How does an antibody grip a surface where charged and oily side chains lie side by side? The target, a DUF6894 domain-containing protein from Alphaproteobacteria, presents a loop rich in acidic residues, nonpolar side chains on its strands, and a helical face carrying both kinds of charge. A binder has to cover nonpolar surface without leaving polar groups buried and unpaired.

Target sequence: MLYFFNVAGAVYDPDQEGVELASMAEARALAARHAGELIRDRPDLAWVGEELRVEVTDKNQMVLFTVIVVGIDSPAGKGRE

Starting antibody Fv: VH: QVQLVQSGAEVKKPGASVKVSCKASGYDFNIFKTNWMRQAPGQGLEWMGWIFQVAGKPTYADKFQGRVTFTLDTSISTAYMELSRLRSDDTAVYYCARGVEGFGLIALEYWGQGTLVTVSS VL: DVVMTQSPLSLPVTLGQPASISCRSSQSLVHSKGMNFLHWYLQKPGQSPQLLIYLASKRASGVPDRFSGSGSGTDFTLKISRVEAEDVGVYYCMQSLQKPLTFGQGTKLEIK

This is the structural model for those sequences.
Amino acid sequence: MLYFFNVAGAVYDPDQEGVELASMAEARALAARHAGELIRDRPDLAWVGEELRVEVTDKNQMVLFTVIVVGIDSPAGKGRE
Amino acid sequence: QVQLVQSGAEVKKPGASVKVSCKASGYDFNIFKTNWMRQAPGQGLEWMGWIFQVAGKPTYADKFQGRVTFTLDTSISTAYMELSRLRSDDTAVYYCARGVEGFGLIALEYWGQGTLVTVSS
Amino acid sequence: DVVMTQSPLSLPVTLGQPASISCRSSQSLVHSKGMNFLHWYLQKPGQSPQLLIYLASKRASGVPDRFSGSGSGTDFTLKISRVEAEDVGVYYCMQSLQKPLTFGQGTKLEIK
Repeated sequence: MLYFFNVAGAVYDPDQEGVELASMAEARALAARHAGELIRDRPDLAWVGEELRVEVTDKNQMVLFTVIVVGIDSPAGKGRE
Repeated sequence: QVQLVQSGAEVKKPGASVKVSCKASGYDFNIFKTNWMRQAPGQGLEWMGWIFQVAGKPTYADKFQGRVTFTLDTSISTAYMELSRLRSDDTAVYYCARGVEGFGLIALEYWGQGTLVTVSS
Repeated sequence: DVVMTQSPLSLPVTLGQPASISCRSSQSLVHSKGMNFLHWYLQKPGQSPQLLIYLASKRASGVPDRFSGSGSGTDFTLKISRVEAEDVGVYYCMQSLQKPLTFGQGTKLEIK
């Protein structure tokens, strides 16, 4: 099945090509690995006020699942800069 | 940190082949496309294609179809570009590059240092 | 193939003054989701190209805010609000909407 790995939210990078994969389990693993690589390269993307999303769609642009990375400040951390 | 390091300069005769390597570090090589470009002396940039481990097969620009071969050695995170039946107008600096993200093709953020290939009789 | 045409091809600029580079494509670069698949690179003397602007208007990581991109469809512009010595080099636009990926012929920016 052809899966499209779109990056959205904090940055935007749509997948025009797609990747042929044997299973959704394989697609989930690739999406998680890709989200991890993006955050490692750009840890600031967790803190821009929007989440970083890897939205995986089929050929009809139907979202199958999404991997989300977001940093969240808690009240206890505020003012300790 | 993301880094692409290419093999050294080459001098070839017309009709020969050349194989340029591009060693990647600082990222999961298998889930990013590796693009190849060239730049003739004093000229602009020309895209040759890409290779993507997950997709299983390379994509070649039509101009190079039949003369260029892209391969990977995933055990050492290295991409290769081989150009055959060299002509003098193949003299150029050859670059490998990786995009901002692995599945999109929008922007080439990380570039190798370039490999000069000189084809002369 | 999508033909990318830049103007000017040579751009002498006085230090501290603005600069503007135009890029025109032979076909619309608008993706079905409304984004323009047009990117700008700077190749400084003796270096590999570096990404400046992607999707017509978004600055790449680490690119100063004096660089901005604009335009849509077939007409695009890169602007430098105040040219610095480190901005010298050749500027390329590139489209990534259709294969083959194609570059403009380049604009050489020099300090006069």

All structures and outcomes here come from computation, and none from experiment. Numbering is sequential along each chain. Antibody residues are marked VH or VL, and unmarked residues belong to the target.

At the start, the VH CDR-H3 loop lies between the target's acidic loop and His34, while CDR-H1 meets the helix and VL mostly touches the acidic loop. Each candidate is compared with the baseline, the best design so far.

What happens with VL His31→Tyr, in CDR-L1?

Prediction: It ranks worse. The histidine rests against Gln16 in the target's loop, and the larger phenol ring may fit there less well. The candidate cannot be placed on the target with confidence, so its contacts are unknown.

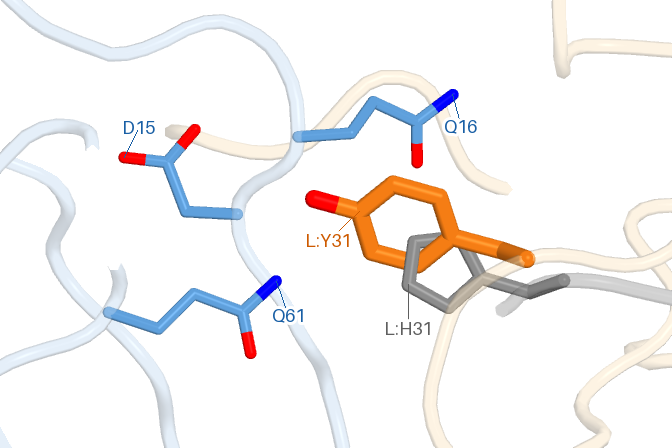
VL His31→Tyr, with the old side chain in gray, the new one in orange, and target Asp15, Gln16 and Gln61 in blue. Here and below, any dashes link polar atoms that lie close in one sampled model; some don't hold up in repeat predictions, and the text doesn't count them.

How does VH Val100→Leu, in CDR-H3, fare?

Prediction: It comes out ahead and becomes the baseline. Valine only grazes Asp13 and Leu38, and leucine only grazes Leu38, while VH Phe32 loses its contact with His34. These contacts do not explain the gain.

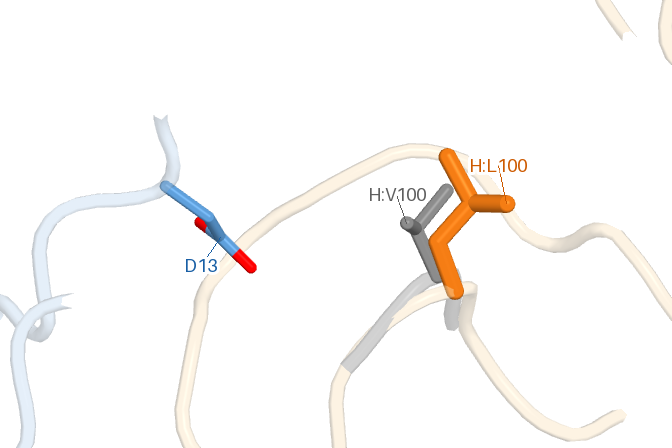
VH Val100→Leu beside target Asp13.

Further along CDR-H3, what does VH Phe103→Pro do?

Prediction: It is predicted to impair binding severely. The phenyl ring touches Phe5 and Val19 on the strands, Asp15 in the loop and His34 on the helix. Proline yields no reliable model of the complex, plausibly because it cannot span these elements and also constrains the backbone.

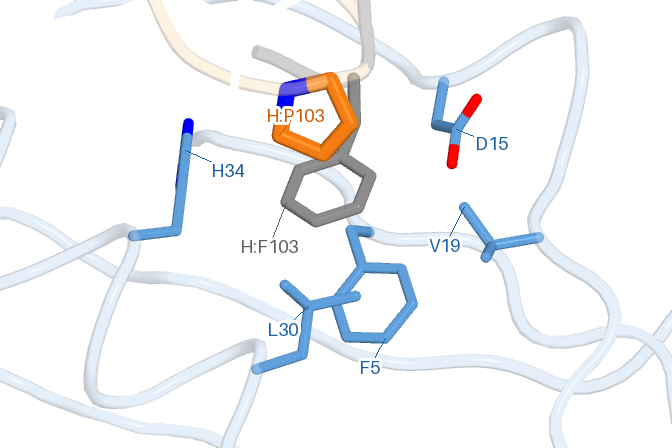
VH Phe103→Pro with target Phe5, Asp15, Val19, Leu30 and His34.

What about another hydrophobic side chain there, VH Phe103→Leu?

Prediction: It comes out behind, though by less than proline. No dependable placement emerges. Leucine may supply some of the nonpolar bulk that meets Phe5 and Val19, but it lacks the ring's reach and flat face.

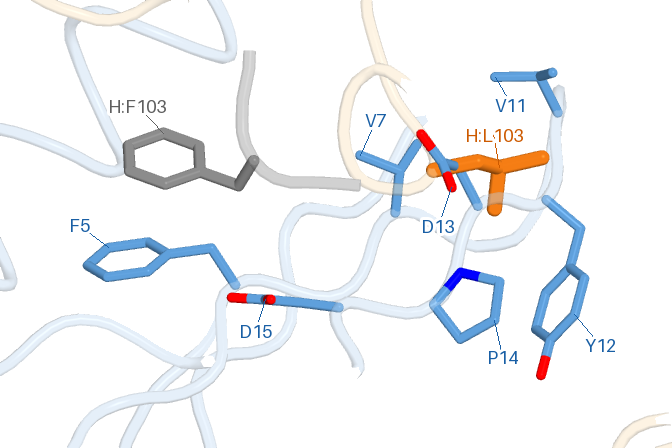
VH Phe103→Leu laid onto the earlier design's pose, near target Phe5, Val7, Asp13 and Asp15.

In CDR-H2, what follows from VH Pro58→Ile?

Prediction: It is computed to be favorable and is carried forward. Neither residue touches the target steadily, but neighboring VH Lys57 gains a salt bridge with Glu17 and a hydrogen bond to its backbone. VH Leu100 also picks up Val11, while VH Asp28 and VH Val54 lose packing against Glu37 and Leu30, respectively. The benefit seems indirect: replacing proline may let the loop position its lysine better.

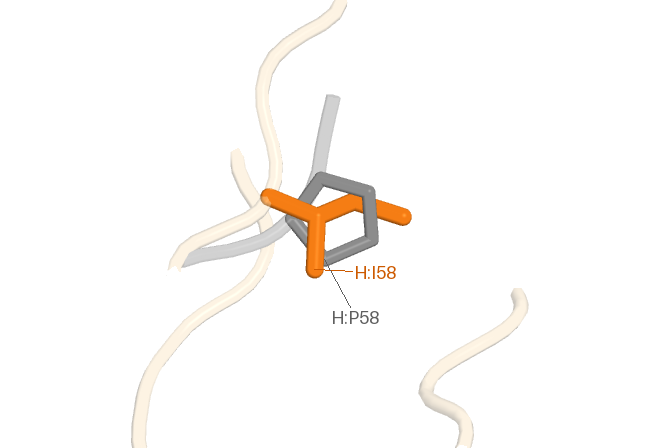
VH Pro58→Ile, with the old binder laid onto the new pose and no target residue close enough to draw.

On this baseline, how does VH Phe103→Gly rank?

Prediction: It ranks far worse. The ring now reaches Leu30 as well as its earlier partners, and glycine has no side chain to offer any of them. The binding arrangement becomes uncertain, probably through lost packing and a looser loop.

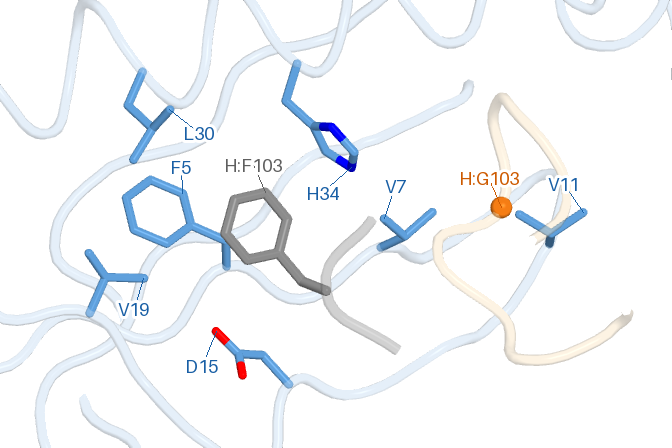
VH Phe103→Gly laid onto the earlier pose, near target Phe5, Val19, Leu30 and His34.

And what does VH Phe103→Ile give?

Prediction: It is computed to be strongly unfavorable, with no trustworthy geometry. Isoleucine is hydrophobic, but it branches next to the backbone and may be poorly shaped to bridge Phe5 and His34. Oiliness alone appears insufficient.

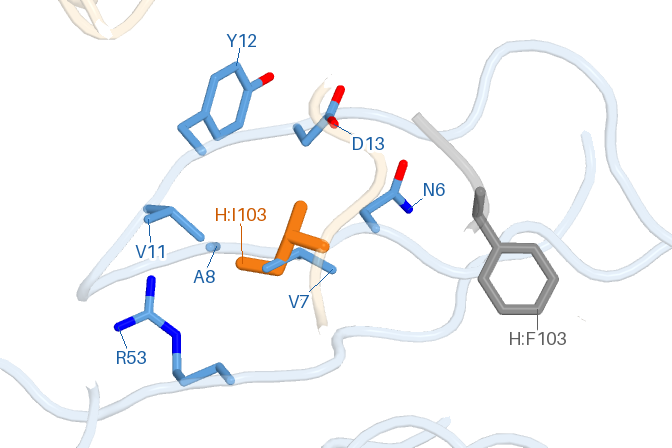
VH Phe103→Ile laid onto the earlier pose, near target Val7, Val11, Tyr12 and Asp13.

What is the effect of VH Ile106→Lys, also in CDR-H3?

Prediction: It comes out far behind. Isoleucine lies against Asp13 and makes a backbone hydrogen bond to it. Lysine gives up both for a hydrogen bond to Gln16 and forms no salt bridge, while VH Leu100 loses contact with Arg42. Close fit to this acidic loop apparently matters more than opposite charge.

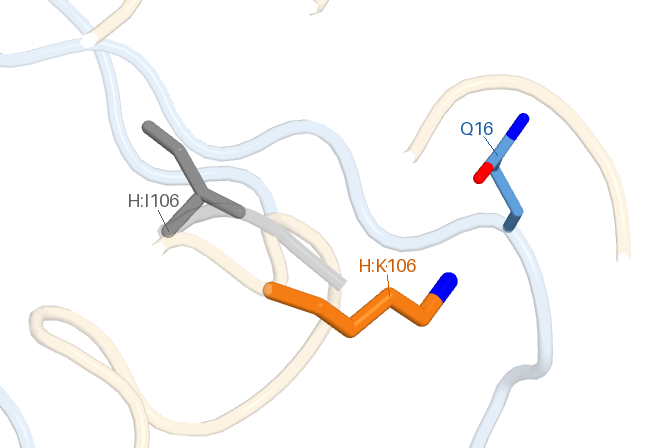
VH Ile106→Lys beside target Gln16, with the old binder laid onto the new pose.

Over in CDR-H1, how does VH Asp28→Trp perform?

Prediction: It is predicted to impair binding greatly. Aspartate forms a salt bridge with Arg33 and a backbone hydrogen bond to Glu37, both on the helix. The tryptophan candidate finds no well-defined position, which could reflect the lost charge pair, the added bulk or both.

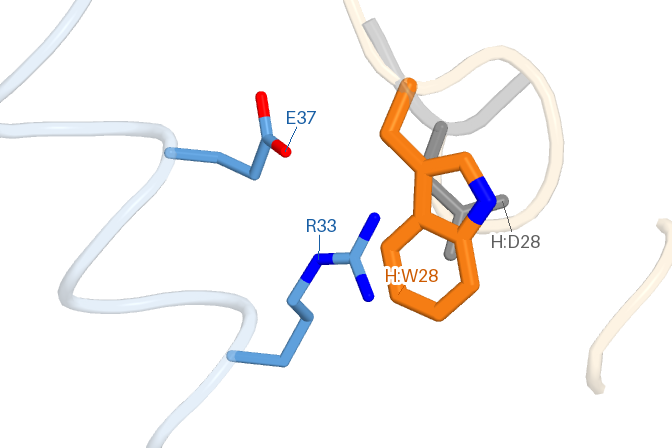
VH Asp28→Trp with target Arg33 and Glu37.

Back in CDR-H3, what comes of VH Leu105→Asn?

Prediction: It is predicted to improve binding and joins the baseline. Leucine contributes only a backbone hydrogen bond to Asp13. Asparagine keeps that and adds a hydrogen bond to Gln16, although VH Leu100 loses Val11. A small amide probably suits this polar stretch better than a hydrocarbon with nothing to pack against.

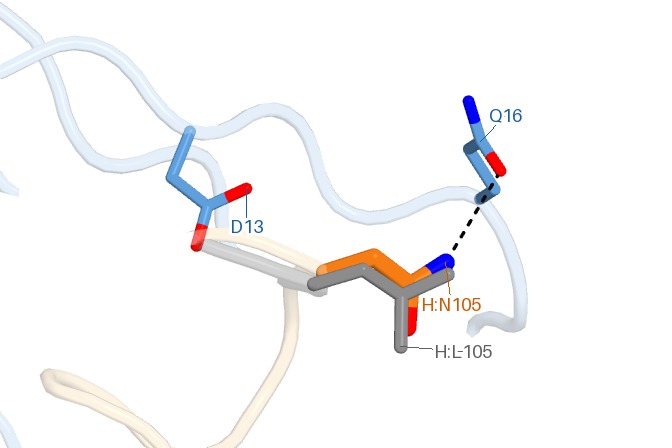
VH Leu105→Asn with target Asp13 and Gln16.

With that asparagine nearby, where does VH Phe103→Gly stand?

Prediction: It again ranks far worse, and the complex cannot be modelled reliably. The new hydrogen bond evidently does not make up for removing the ring from between the strands and the helix.

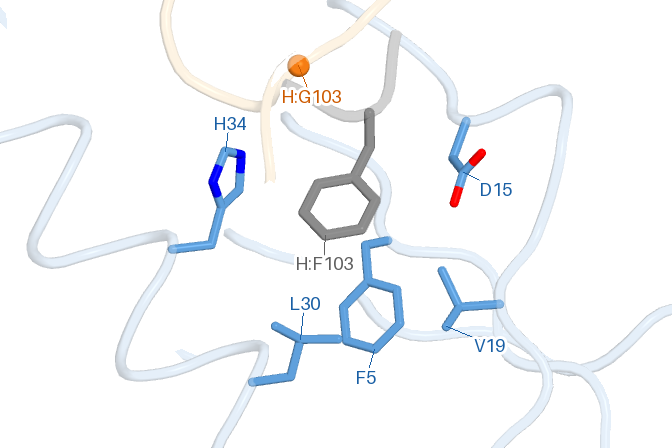
VH Phe103→Gly laid onto the earlier pose, with target Phe5, Asp15, Val19, Leu30 and His34.

What does a charge reversal in CDR-H3, VH Glu101→Arg, produce?

Prediction: It is computed to be highly unfavorable. Glutamate sits near the like-charged Asp13, yet it hydrogen-bonds to His34 and fits against Val7 and Leu38. Arginine keeps Leu38 and gains Val11 and a backbone hydrogen bond to Asp13, but it loses Val7 and His34 and approaches Arg42. It seems to trade one repulsion for another while surrendering a useful bond to the helix.

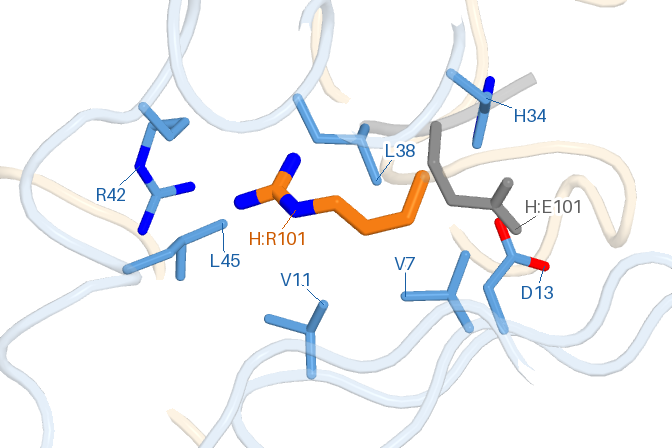
VH Glu101→Arg among target Val7, Val11, Asp13, His34, Leu38 and Arg42.

What difference does a methyl group make in VH Gly104→Ala?

Prediction: The candidate comes out far behind. This CDR-H3 glycine just brushes Asp13 and Pro14, and with alanine no convincing placement is found. There may be little room for a side chain, or the loop may need backbone angles that glycine adopts most easily.

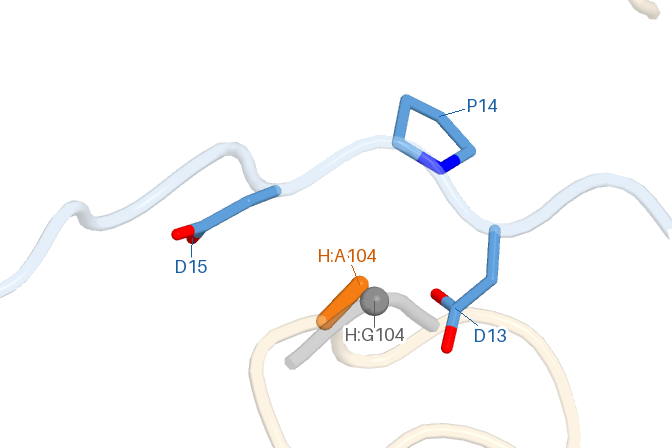
VH Gly104→Ala beside target Asp13, Pro14 and Asp15.

How does VH Leu100→Phe compare with the baseline?

Prediction: It ranks better and is kept. Leucine by now rests only on Arg42, whereas phenylalanine reaches Leu38, Arg42 and Leu45. The larger ring likely covers this nonpolar patch while lying along the arginine. Contacts also shift elsewhere, with VH Glu101 settling against His34, and VL Met35 and VL Leu55 against Val11.

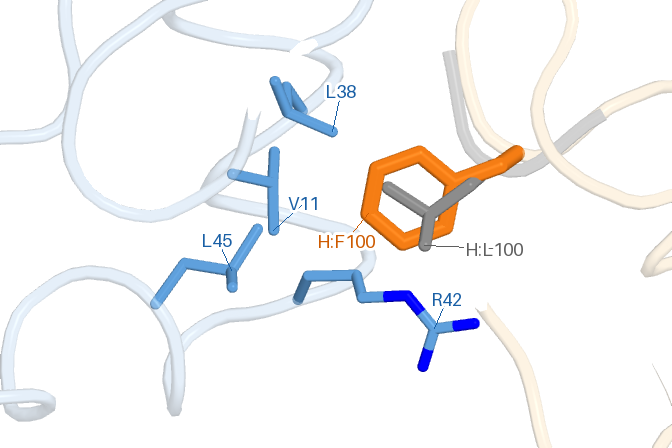
VH Leu100→Phe with target Val11, Leu38, Arg42 and Leu45.

At the same position, what results from VH Phe100→Arg?

Prediction: It is predicted to impair binding sharply. The packing against Leu38, Arg42 and Leu45 disappears, a positive charge lands near Arg42, and VH Glu101 loses its hydrogen bond to His34. Repulsion and lost nonpolar contact probably both contribute.

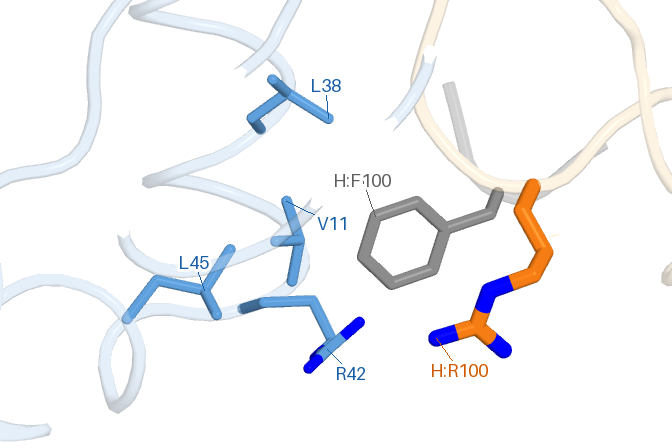
VH Phe100→Arg with target Val11, Leu38, Arg42 and Leu45.

What happens with a small polar side chain, VH Gly104→Thr?

Prediction: It ranks far worse. Threonine actually touches more than glycine does, hydrogen-bonding to Asp13 and pressing against Asp13, Pro14 and Asp15. However, VL Met35, VL Leu55 and VL Lys58 all lose Val11. Together with the alanine result, this suggests that a side chain here disturbs the wider fit.

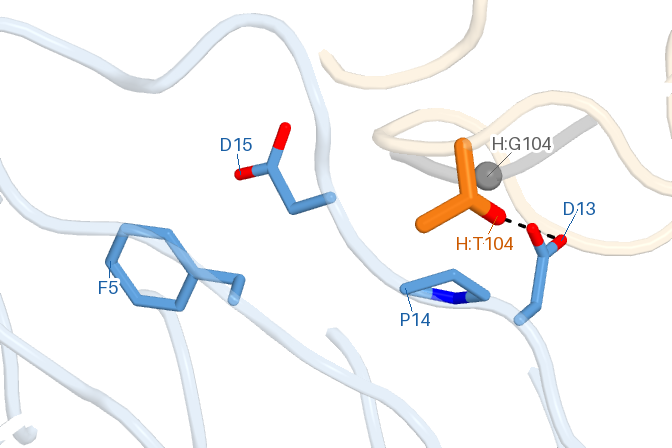
VH Gly104→Thr with target Phe5, Asp13, Pro14 and Asp15.

How does VH Phe103→Pro fare on the present baseline?

Prediction: It is computed to be strongly unfavorable, as before, and its position on the target is unresolved. The ring's contacts with Phe5, Asp15, Val19, Leu30 and His34 appear to remain important despite the substitutions around it.

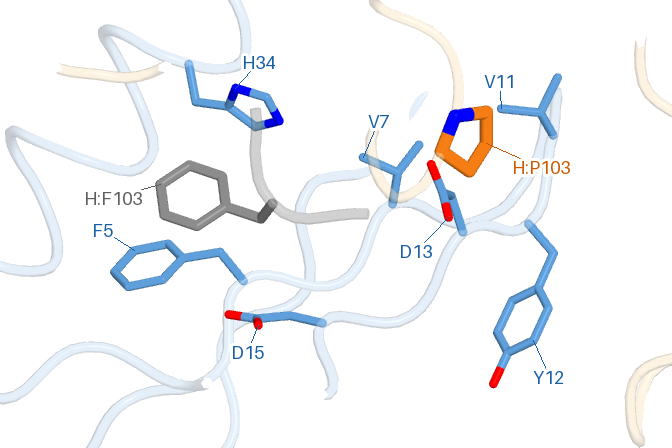
VH Phe103→Pro laid onto the earlier pose, near target Phe5, Val7, Asp15 and His34.

The best design overall carries VH Pro58→Ile + Val100→Phe + Leu105→Asn. It ranks far better than the start, and its interface is predicted with confidence.

Its sequence: VH: QVQLVQSGAEVKKPGASVKVSCKASGYDFNIFKTNWMRQAPGQGLEWMGWIFQVAGKITYADKFQGRVTFTLDTSISTAYMELSRLRSDDTAVYYCARGFEGFGNIALEYWGQGTLVTVSS VL: DVVMTQSPLSLPVTLGQPASISCRSSQSLVHSKGMNFLHWYLQKPGQSPQLLIYLASKRASGVPDRFSGSGSGTDFTLKISRVEAEDVGVYYCMQSLQKPLTFGQGTKLEIK

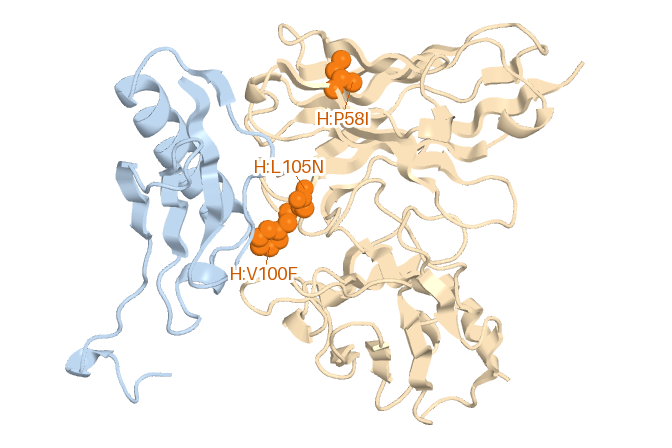
The whole final complex, with the target in pale blue, the binder in pale orange and the side chains that differ from the start as orange spheres.

So what does this target want from a binder? The predictions favor a CDR-H3 with two aromatic rings: VH Phe103 between the strands and the helix, and VH Phe100 over Leu38, Arg42 and Leu45. Around them, they favor VH Glu101 hydrogen-bonding to His34, glycine at VH 104, and VH Asn105 and VH Ile106 holding Asp13 through backbone hydrogen bonds. The small polar side chain is preferred to leucine at VH 105, although its bond to Gln16 is absent from the final model.

Outside that loop, the favored design pairs VH Asp28 with Arg33 and VH Lys57 with Glu17, the latter apparently helped by isoleucine at VH 58, and it keeps VL His31 against the target's loop. The predictions argue against replacing the ring at VH 103 with a smaller or aliphatic residue, adding a side chain at VH 104, or putting tryptophan at VH 28. They also disfavor positive charge at VH 100, 101 or 106, however inviting the nearby acidic loop looks.